Scientist: The target is a PilZ domain-containing protein from Domibacillus.

Target sequence: MYYKRQETFRYSFSEPIPTICEVYVHKGGVKEKVQSFQSYILDLSPNGMKIASKTDIELRDEYILTCPVQLSDTLIHFTGKMIRKRYAGTSFEYGIQSDDHEELKKQIIVSLKTYSKEQMKKRRHYN

Starting binder sequence: MDELFRELLRRGVEMIQDKKAQGVSSDDAFIMVYIYAQEATRFLTNNFGDNDEVQRFDQALFDELLEALLDIYGSN

Predicted complex (target, then binder):
């Protein structure tokens, strides 16, 4: 595979964000839910996120993942594909690649701007 | 790594100061901080690999730059 620049800063959450992710497949043009699972978002960027879960999910190309991501007062409807899986002792870590939608990527950046400023202001007041 | 962190931070703060002096808005300066963090990540992963230590370095750098941005622009 030729060199591809995929260096994307991912904002790490000091308190991982809980979310219930849903796995779908397309069957004959119809989206069918395969599974729901509890997870925690460890980091987020416009290009993807890393999540942790005790649920063992088989990585399959046909799986489509949706995760509601609550950042401050903004709910992001994250959609993407699980592209990496690692066993991390007591849980699994999944790398999720976001769908290639510019609107989603812009929403993530704007939401991270608001969230990160709020977190820094809280840090200043308590530290 | 500590010397590298200090240098990347110093350069980033200087960039923020320059943008403020040029009349660049706080929102635009945030985008520039985000882009700076992206470039730092690219540099670090190319030289040290994509691992948790690099991730923590990147996050710490971003946090310090954001704090500097708020100090320079918006704690009025």

Colleague: Every structure and every verdict on binding here comes from computation, with nothing measured.

Scientist: What does D71Q do to the starting binder?

Colleague: Predicted affinity stays about level. D71, on binder helix 3, forms a salt bridge with target R124, whereas the neutral glutamine only grazes that arginine. Binder D27 also loses its bridge to target K117. The pairing with R124 seems dispensable, and the start remains the running best.

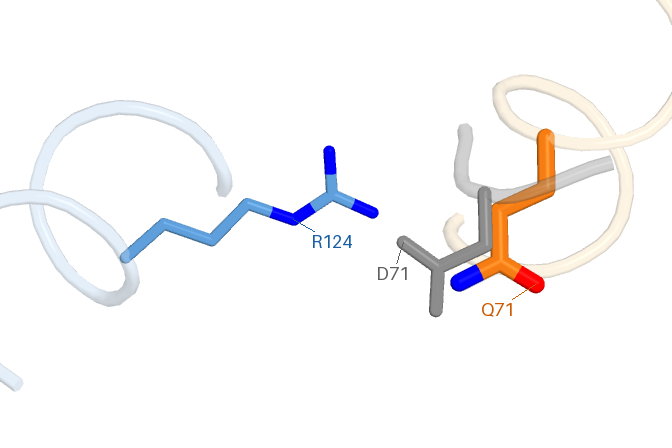
D71Q is shown beside target R124, with the old side chain gray, the new one orange and the target residue blue. Here and below, any dashes link polar atoms that lie close in one sampled model; the text counts only contacts that most of the models share.

Scientist: What about F30W, on helix 2?

Colleague: It ranks far better. The phenylalanine rests against target K113 alone, while tryptophan reaches L112, K113 and K117 and hydrogen bonds to S116. The larger ring probably suits this target helix because it covers the leucine and the lysines' hydrocarbon stems while offering an NH to the serine. W30 is carried forward.

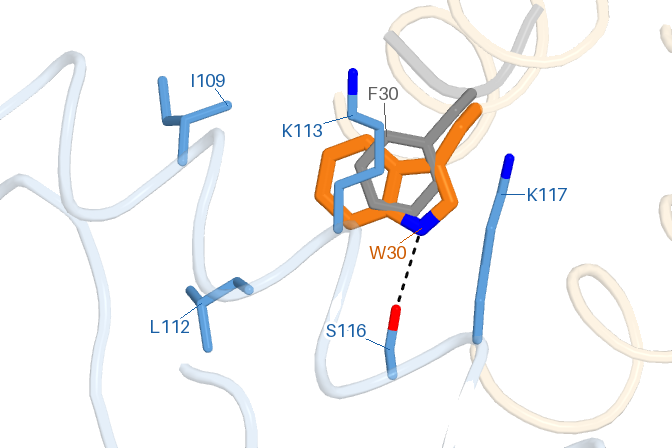
F30W is shown with target I109, L112, K113, S116 and K117.

Scientist: With W30 in place, how does Q38T fare?

Colleague: Predicted affinity falls sharply. Q38, on binder helix 2, lies against target T8 and F9 and hydrogen bonds to the F9 backbone. The threonine variant cannot be placed reliably on the target, so there are no new contacts to explain the drop. The running best keeps Q38.

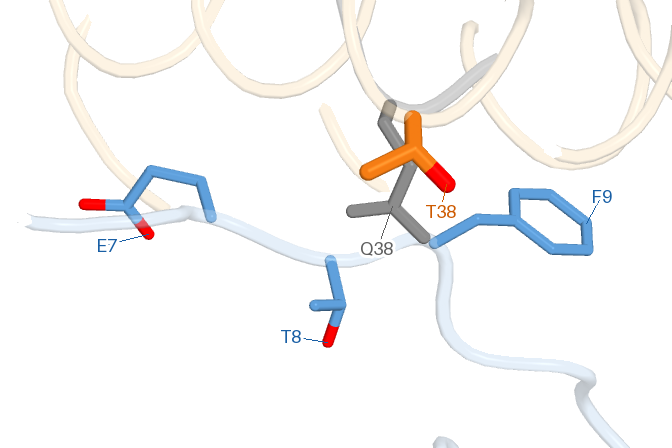
Q38T is shown near target E7, T8 and F9.

Scientist: And D58L, on helix 3?

Colleague: This replacement is predicted to improve binding. Both side chains touch target F9, but leucine brings a nonpolar surface to the ring in place of a charged group that prefers water, which may explain the gain. Binder T41 also picks up contact with target E7. L58 joins W30 in the running best.

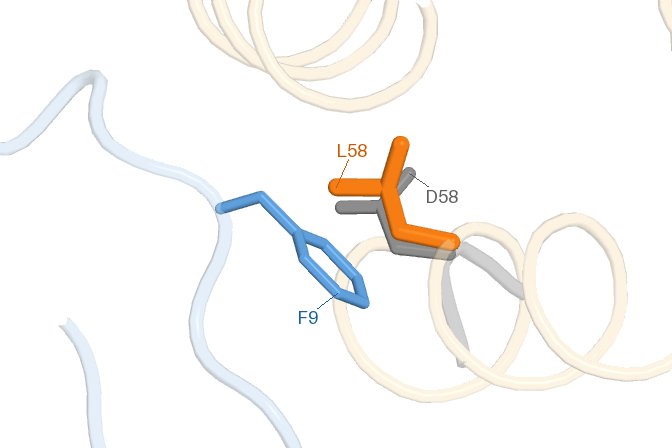
D58L is shown beside target F9.

Scientist: What happens with Y34E+A37G?

Colleague: The predicted effect is strongly negative. Y34 and A37, on binder helix 2, both sit against target F9, and the variant has no dependable bound arrangement. Glutamate could put an unwelcome charge by the ring, while glycine removes a methyl group and can loosen a helix. Either or both might be responsible, and neither is kept.

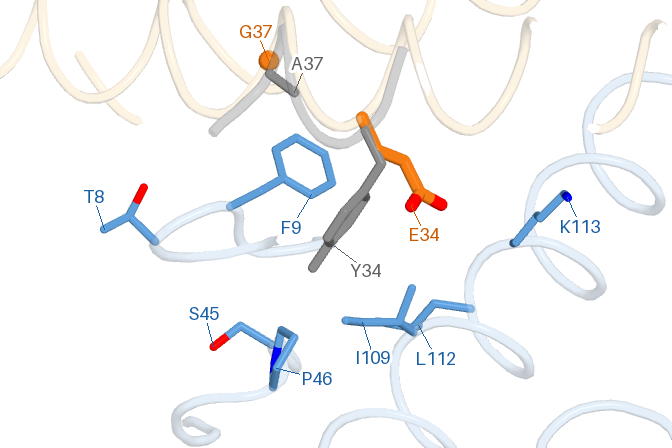
Y34E+A37G is shown with target residues including F9, P46 and I109.

Scientist: How does A37F compare with the running best?

Colleague: It ranks worse. Phenylalanine meets target F9 just as alanine does, gaining no new partner for its extra bulk. The contacts don't show the cause, though crowding around F9 is plausible. The binder keeps A37.

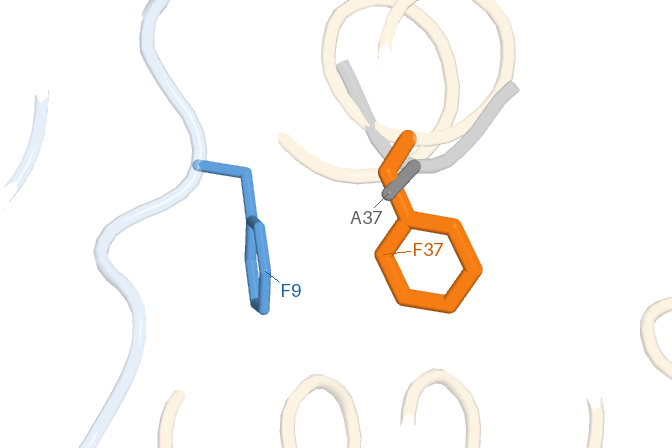
A37F is shown next to target F9.

Scientist: What does D27Y do, near the start of helix 2?

Colleague: It is predicted to impair binding. The aspartate forms salt bridges with target K113 and K117. Tyrosine still leans on K113 but makes neither bridge, suggesting that these lysines favor a negative charge at this position. D27 stays.

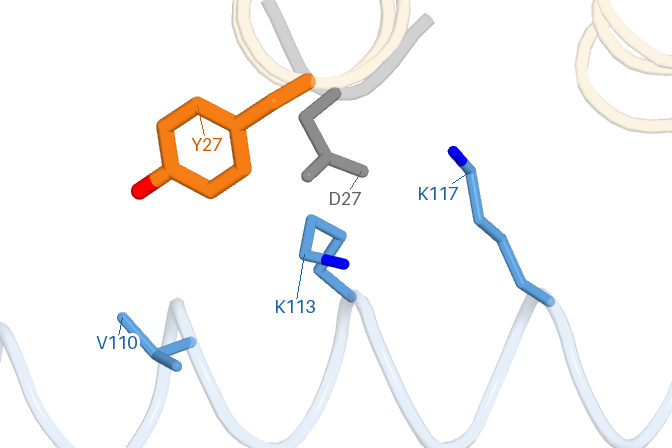
D27Y is shown with target V110, K113 and K117.

Scientist: And N46A, at the other end of that helix?

Colleague: The ranking hardly moves. Binder N46 only brushes target E7, and alanine has no lasting contact with the target, so there is apparently little to lose here. The replacement is not carried forward.

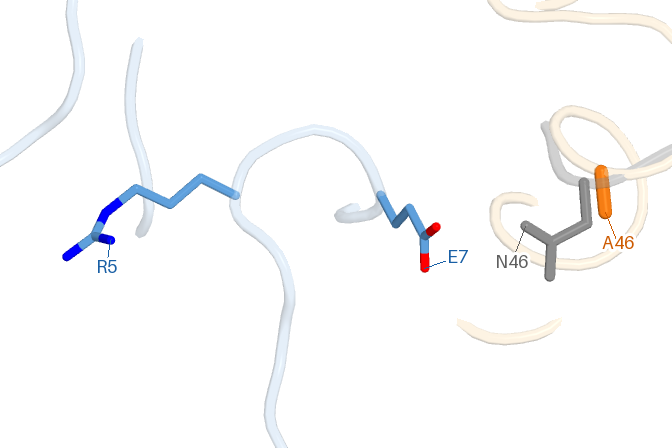
N46A is shown with target R5 and E7.

Scientist: How does Q38T+S75E fare?

Colleague: Predicted affinity rises. In a binder loop, S75 hydrogen bonds through its backbone to target K121, whereas E75 forms salt bridges with both K117 and K121. Binder T38 retains glutamine's contact with target T8 and its hydrogen bond to the F9 backbone, but not its packing against F9. Elsewhere, binder L70 gains contact with target K117, and binder T41 loses contact with target E7.

Scientist: How does that square with Q38T alone?

Colleague: The effect of threonine seems to depend on its surroundings. The new salt bridges may help, but S75E has no variant of its own, and L58 is absent from the earlier Q38T variant. The gain belongs to the pair, and both join W30 and L58 in the running best.

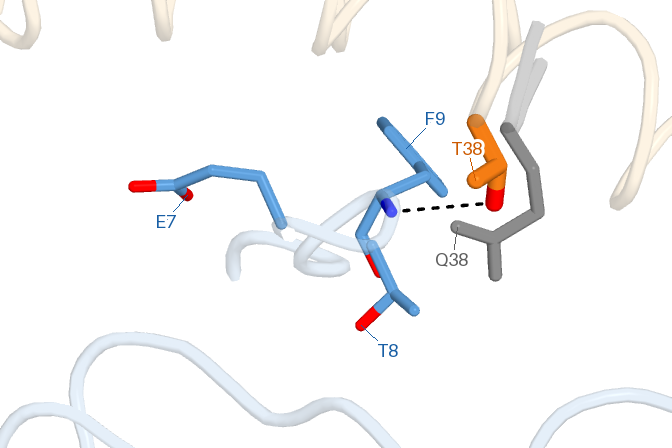
Q38T, one replacement of the pair, is shown with target E7, T8 and F9.

Scientist: What about D27E?

Colleague: The predicted effect is neutral. The longer glutamate still touches target K113 and pairs with K117, although the salt bridge to K113 goes. Set beside D27Y, this suggests that charge matters more here than exact length. The running best retains D27.

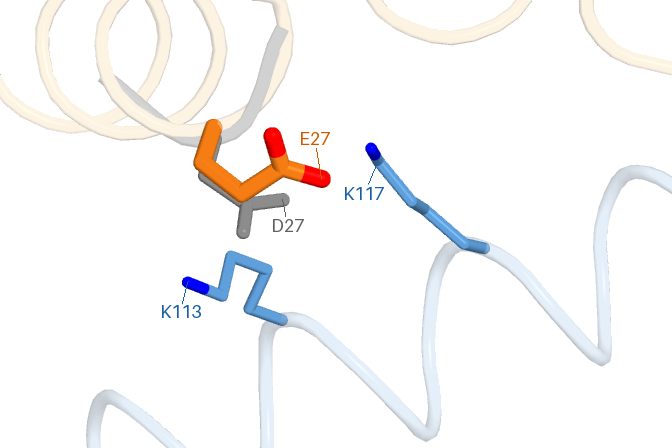
D27E is shown beside target K113 and K117.

Scientist: What comes of Y34R+E67R?

Colleague: The variant ranks about the same. Binder Y34 contacts target F9, P46 and I109 and hydrogen bonds to the F9 backbone, while arginine keeps only I109. On binder helix 3, R67 preserves glutamate's contact with target M120 but brings positive charge near R123 and R124. Binder E75 loses its bridge to target K121, and binder D50 no longer sits near the like-charged target E7. The contacts don't explain why all this costs so little. Neither replacement is kept.

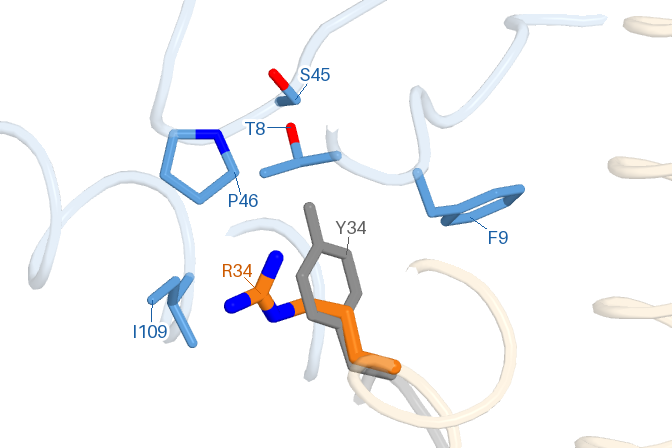
Y34R is shown with target T8, F9, S45, P46 and I109.

Scientist: And D27Y+W30Q?

Colleague: Predicted affinity falls. Both new side chains touch only target K113. The salt bridges from binder D27 disappear, along with tryptophan's contacts to target L112 and K117 and its hydrogen bond to S116. Other contacts shift too: for example, binder I31 gains target K113, while binder S26 and L66 lose K117. A poorer fit to the target helix is a reasonable inference, but D27Y already ranks worse alone, so the share due to W30Q is unclear. The binder keeps D27 and W30.

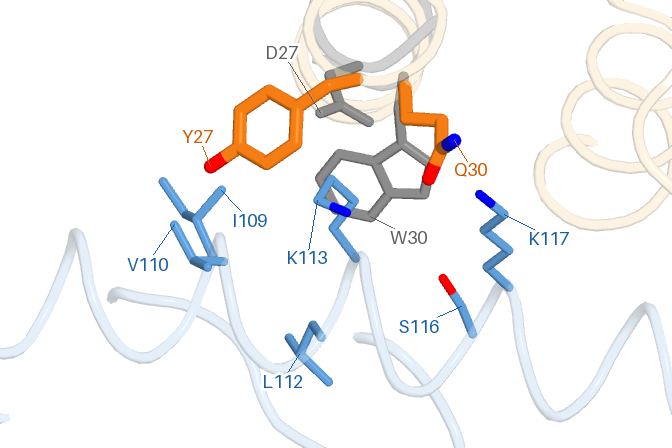
D27Y+W30Q is shown with target residues including L112, K113, S116 and K117.

Scientist: How does Y34F+N46E rank?

Colleague: About level with the running best, which stays as it is. Binder F34 remains against target F9 and P46, but it lacks the hydroxyl for the backbone hydrogen bond and loses I109. Binder position 46 makes no persistent target contact as either asparagine or glutamate. Binder R42 also stops resting against target E7.

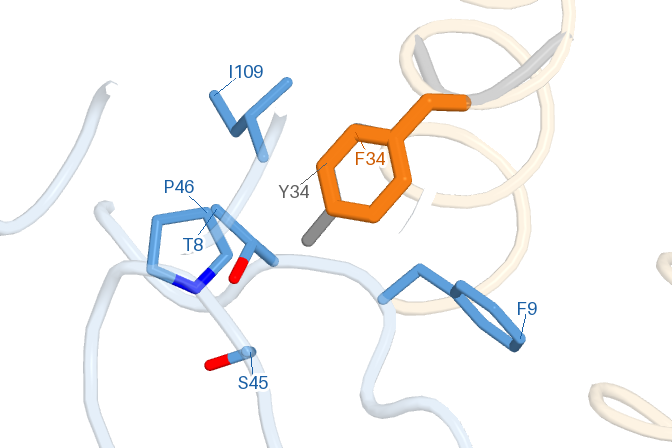
Y34F, from the paired variant, is shown with target T8, F9, S45, P46 and I109.

Scientist: What does Y34F do by itself?

Colleague: Predicted binding is essentially unchanged. Again the ring keeps target F9 and P46 while giving up I109 and the hydrogen bond to F9. This suggests that the hydroxyl contributes little and that N46E is not masking a penalty in the pair. Y34 remains.

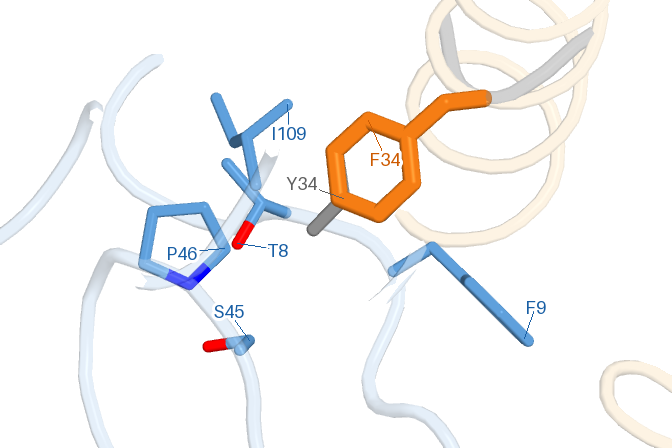
Y34F alone is shown with target T8, F9, S45, P46 and I109.

Scientist: What about S26G+D52L?

Colleague: There is no clear change in rank. On binder helix 2, S26 hydrogen bonds to target K117, which glycine scarcely reaches. On helix 3, D52 pairs with K50 in a target strand, whereas leucine finds no steady partner. These polar contacts may be worth little because water competes for them. Neither replacement is adopted.

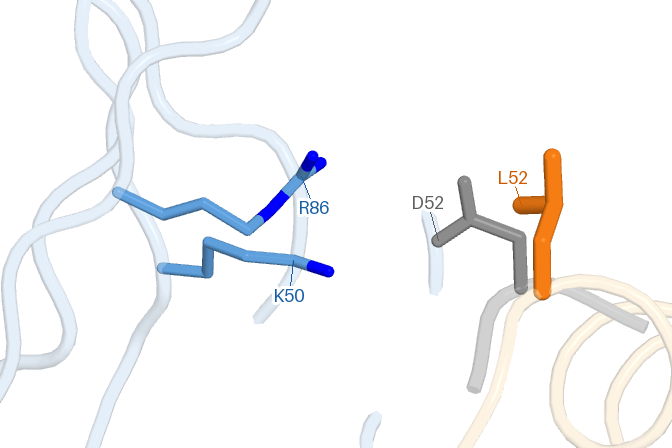
D52L is shown with target K50 and R86.

Scientist: And D50Y, in the loop between those helices?

Colleague: Predicted affinity holds roughly steady. Binder D50 forms a salt bridge with target R10 but also lies near the negative E7. Tyrosine rests against R10 instead, and binder D52 loses its bridge to target K50. Lost attraction may be balanced by new packing and less repulsion. D50 stays.

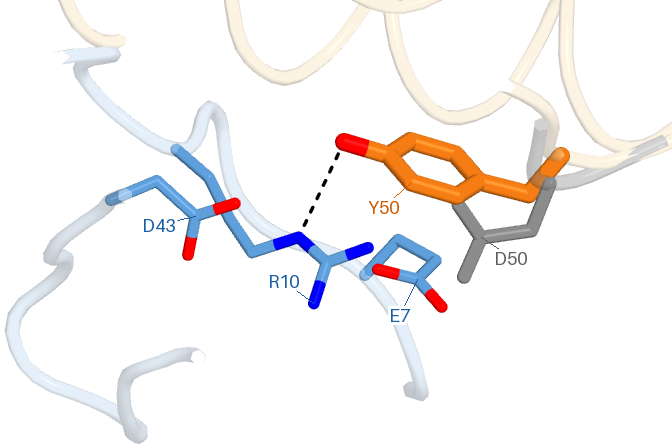
D50Y is shown with target E7, R10 and D43.

Scientist: How does D63Y fare, on helix 3?

Colleague: It ranks alongside the running best and is not kept. Tyrosine preserves aspartate's contact with target M120 but gives up the salt bridge to R123. Binder E67 and L70 gain contacts with target R124, while binder D52 loses target K50 and binder L70 loses target K117. The gains and losses may offset each other.

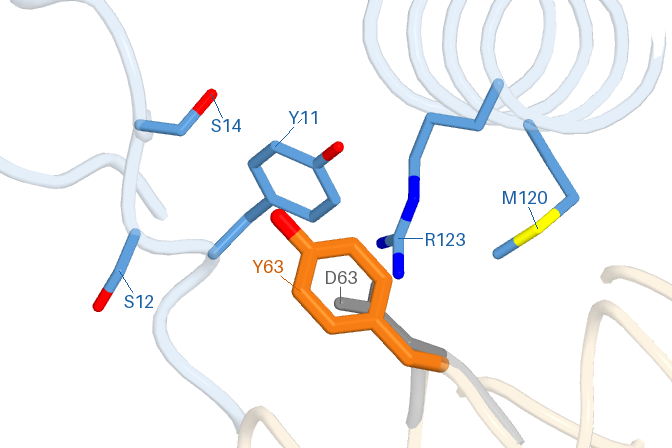
D63Y is shown with target Y11, S12, S14, M120 and R123.

Scientist: What does L58F do?

Colleague: Its predicted effect is negative. Leucine and phenylalanine both contact target F9, so the partner alone doesn't explain it. Since leucine also outranks aspartate, the site seems to prefer a nonpolar side chain of moderate size, with a rigid ring perhaps fitting less well. L58 is retained.

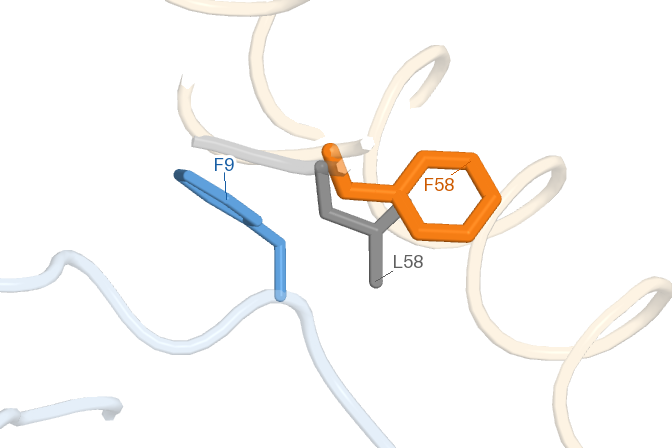
L58F is shown beside target F9.

Scientist: Which design ranks best overall?

Colleague: The one carrying F30W+Q38T+D58L+S75E. It ranks far better than the start, and its interface is predicted with confidence.

Its sequence is: MDELFRELLRRGVEMIQDKKAQGVSSDDAWIMVYIYATEATRFLTNNFGDNDEVQRFLQALFDELLEALLDIYGEN

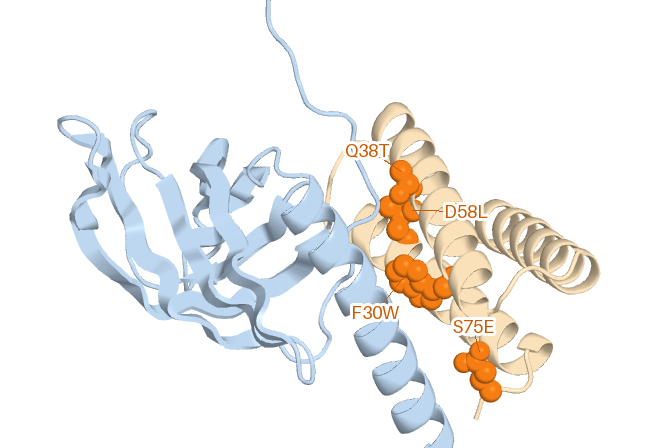
The whole final complex is shown with the target pale blue, the binder pale orange and the side chains that differ from the start as orange spheres.

Scientist: So what does this target want from a binder?

Colleague: The predictions favor covering two patches. At the target loop around F9, they prefer a small side chain at binder position 37 and a medium nonpolar one at 58, here alanine and leucine. Binder Y34, T41 and F62 also surround F9, while T38, Q55 and Q59 hydrogen bond to the loop's backbone. Position 34 tolerates phenylalanine, and arginine in one paired variant. Positions 41, 55, 59 and 62 are never varied, so their importance rests on modelled contacts alone.

Along the target helix from L112 to K121, the predictions favor tryptophan at binder position 30, which combines broad packing with a hydrogen bond, and an acidic side chain at 27 facing the lysines. Binder E75 extends that charge pairing, though its support comes only together with T38. Polar contacts from binder positions 26, 50, 52, 63 and 71 appear more negotiable.

The predictions argue against phenylalanine at 37 or 58, trading the charge at 27 for tyrosine, combining Y34E with A37G, and assuming that T38 is safe outside the design that also carries L58 and E75.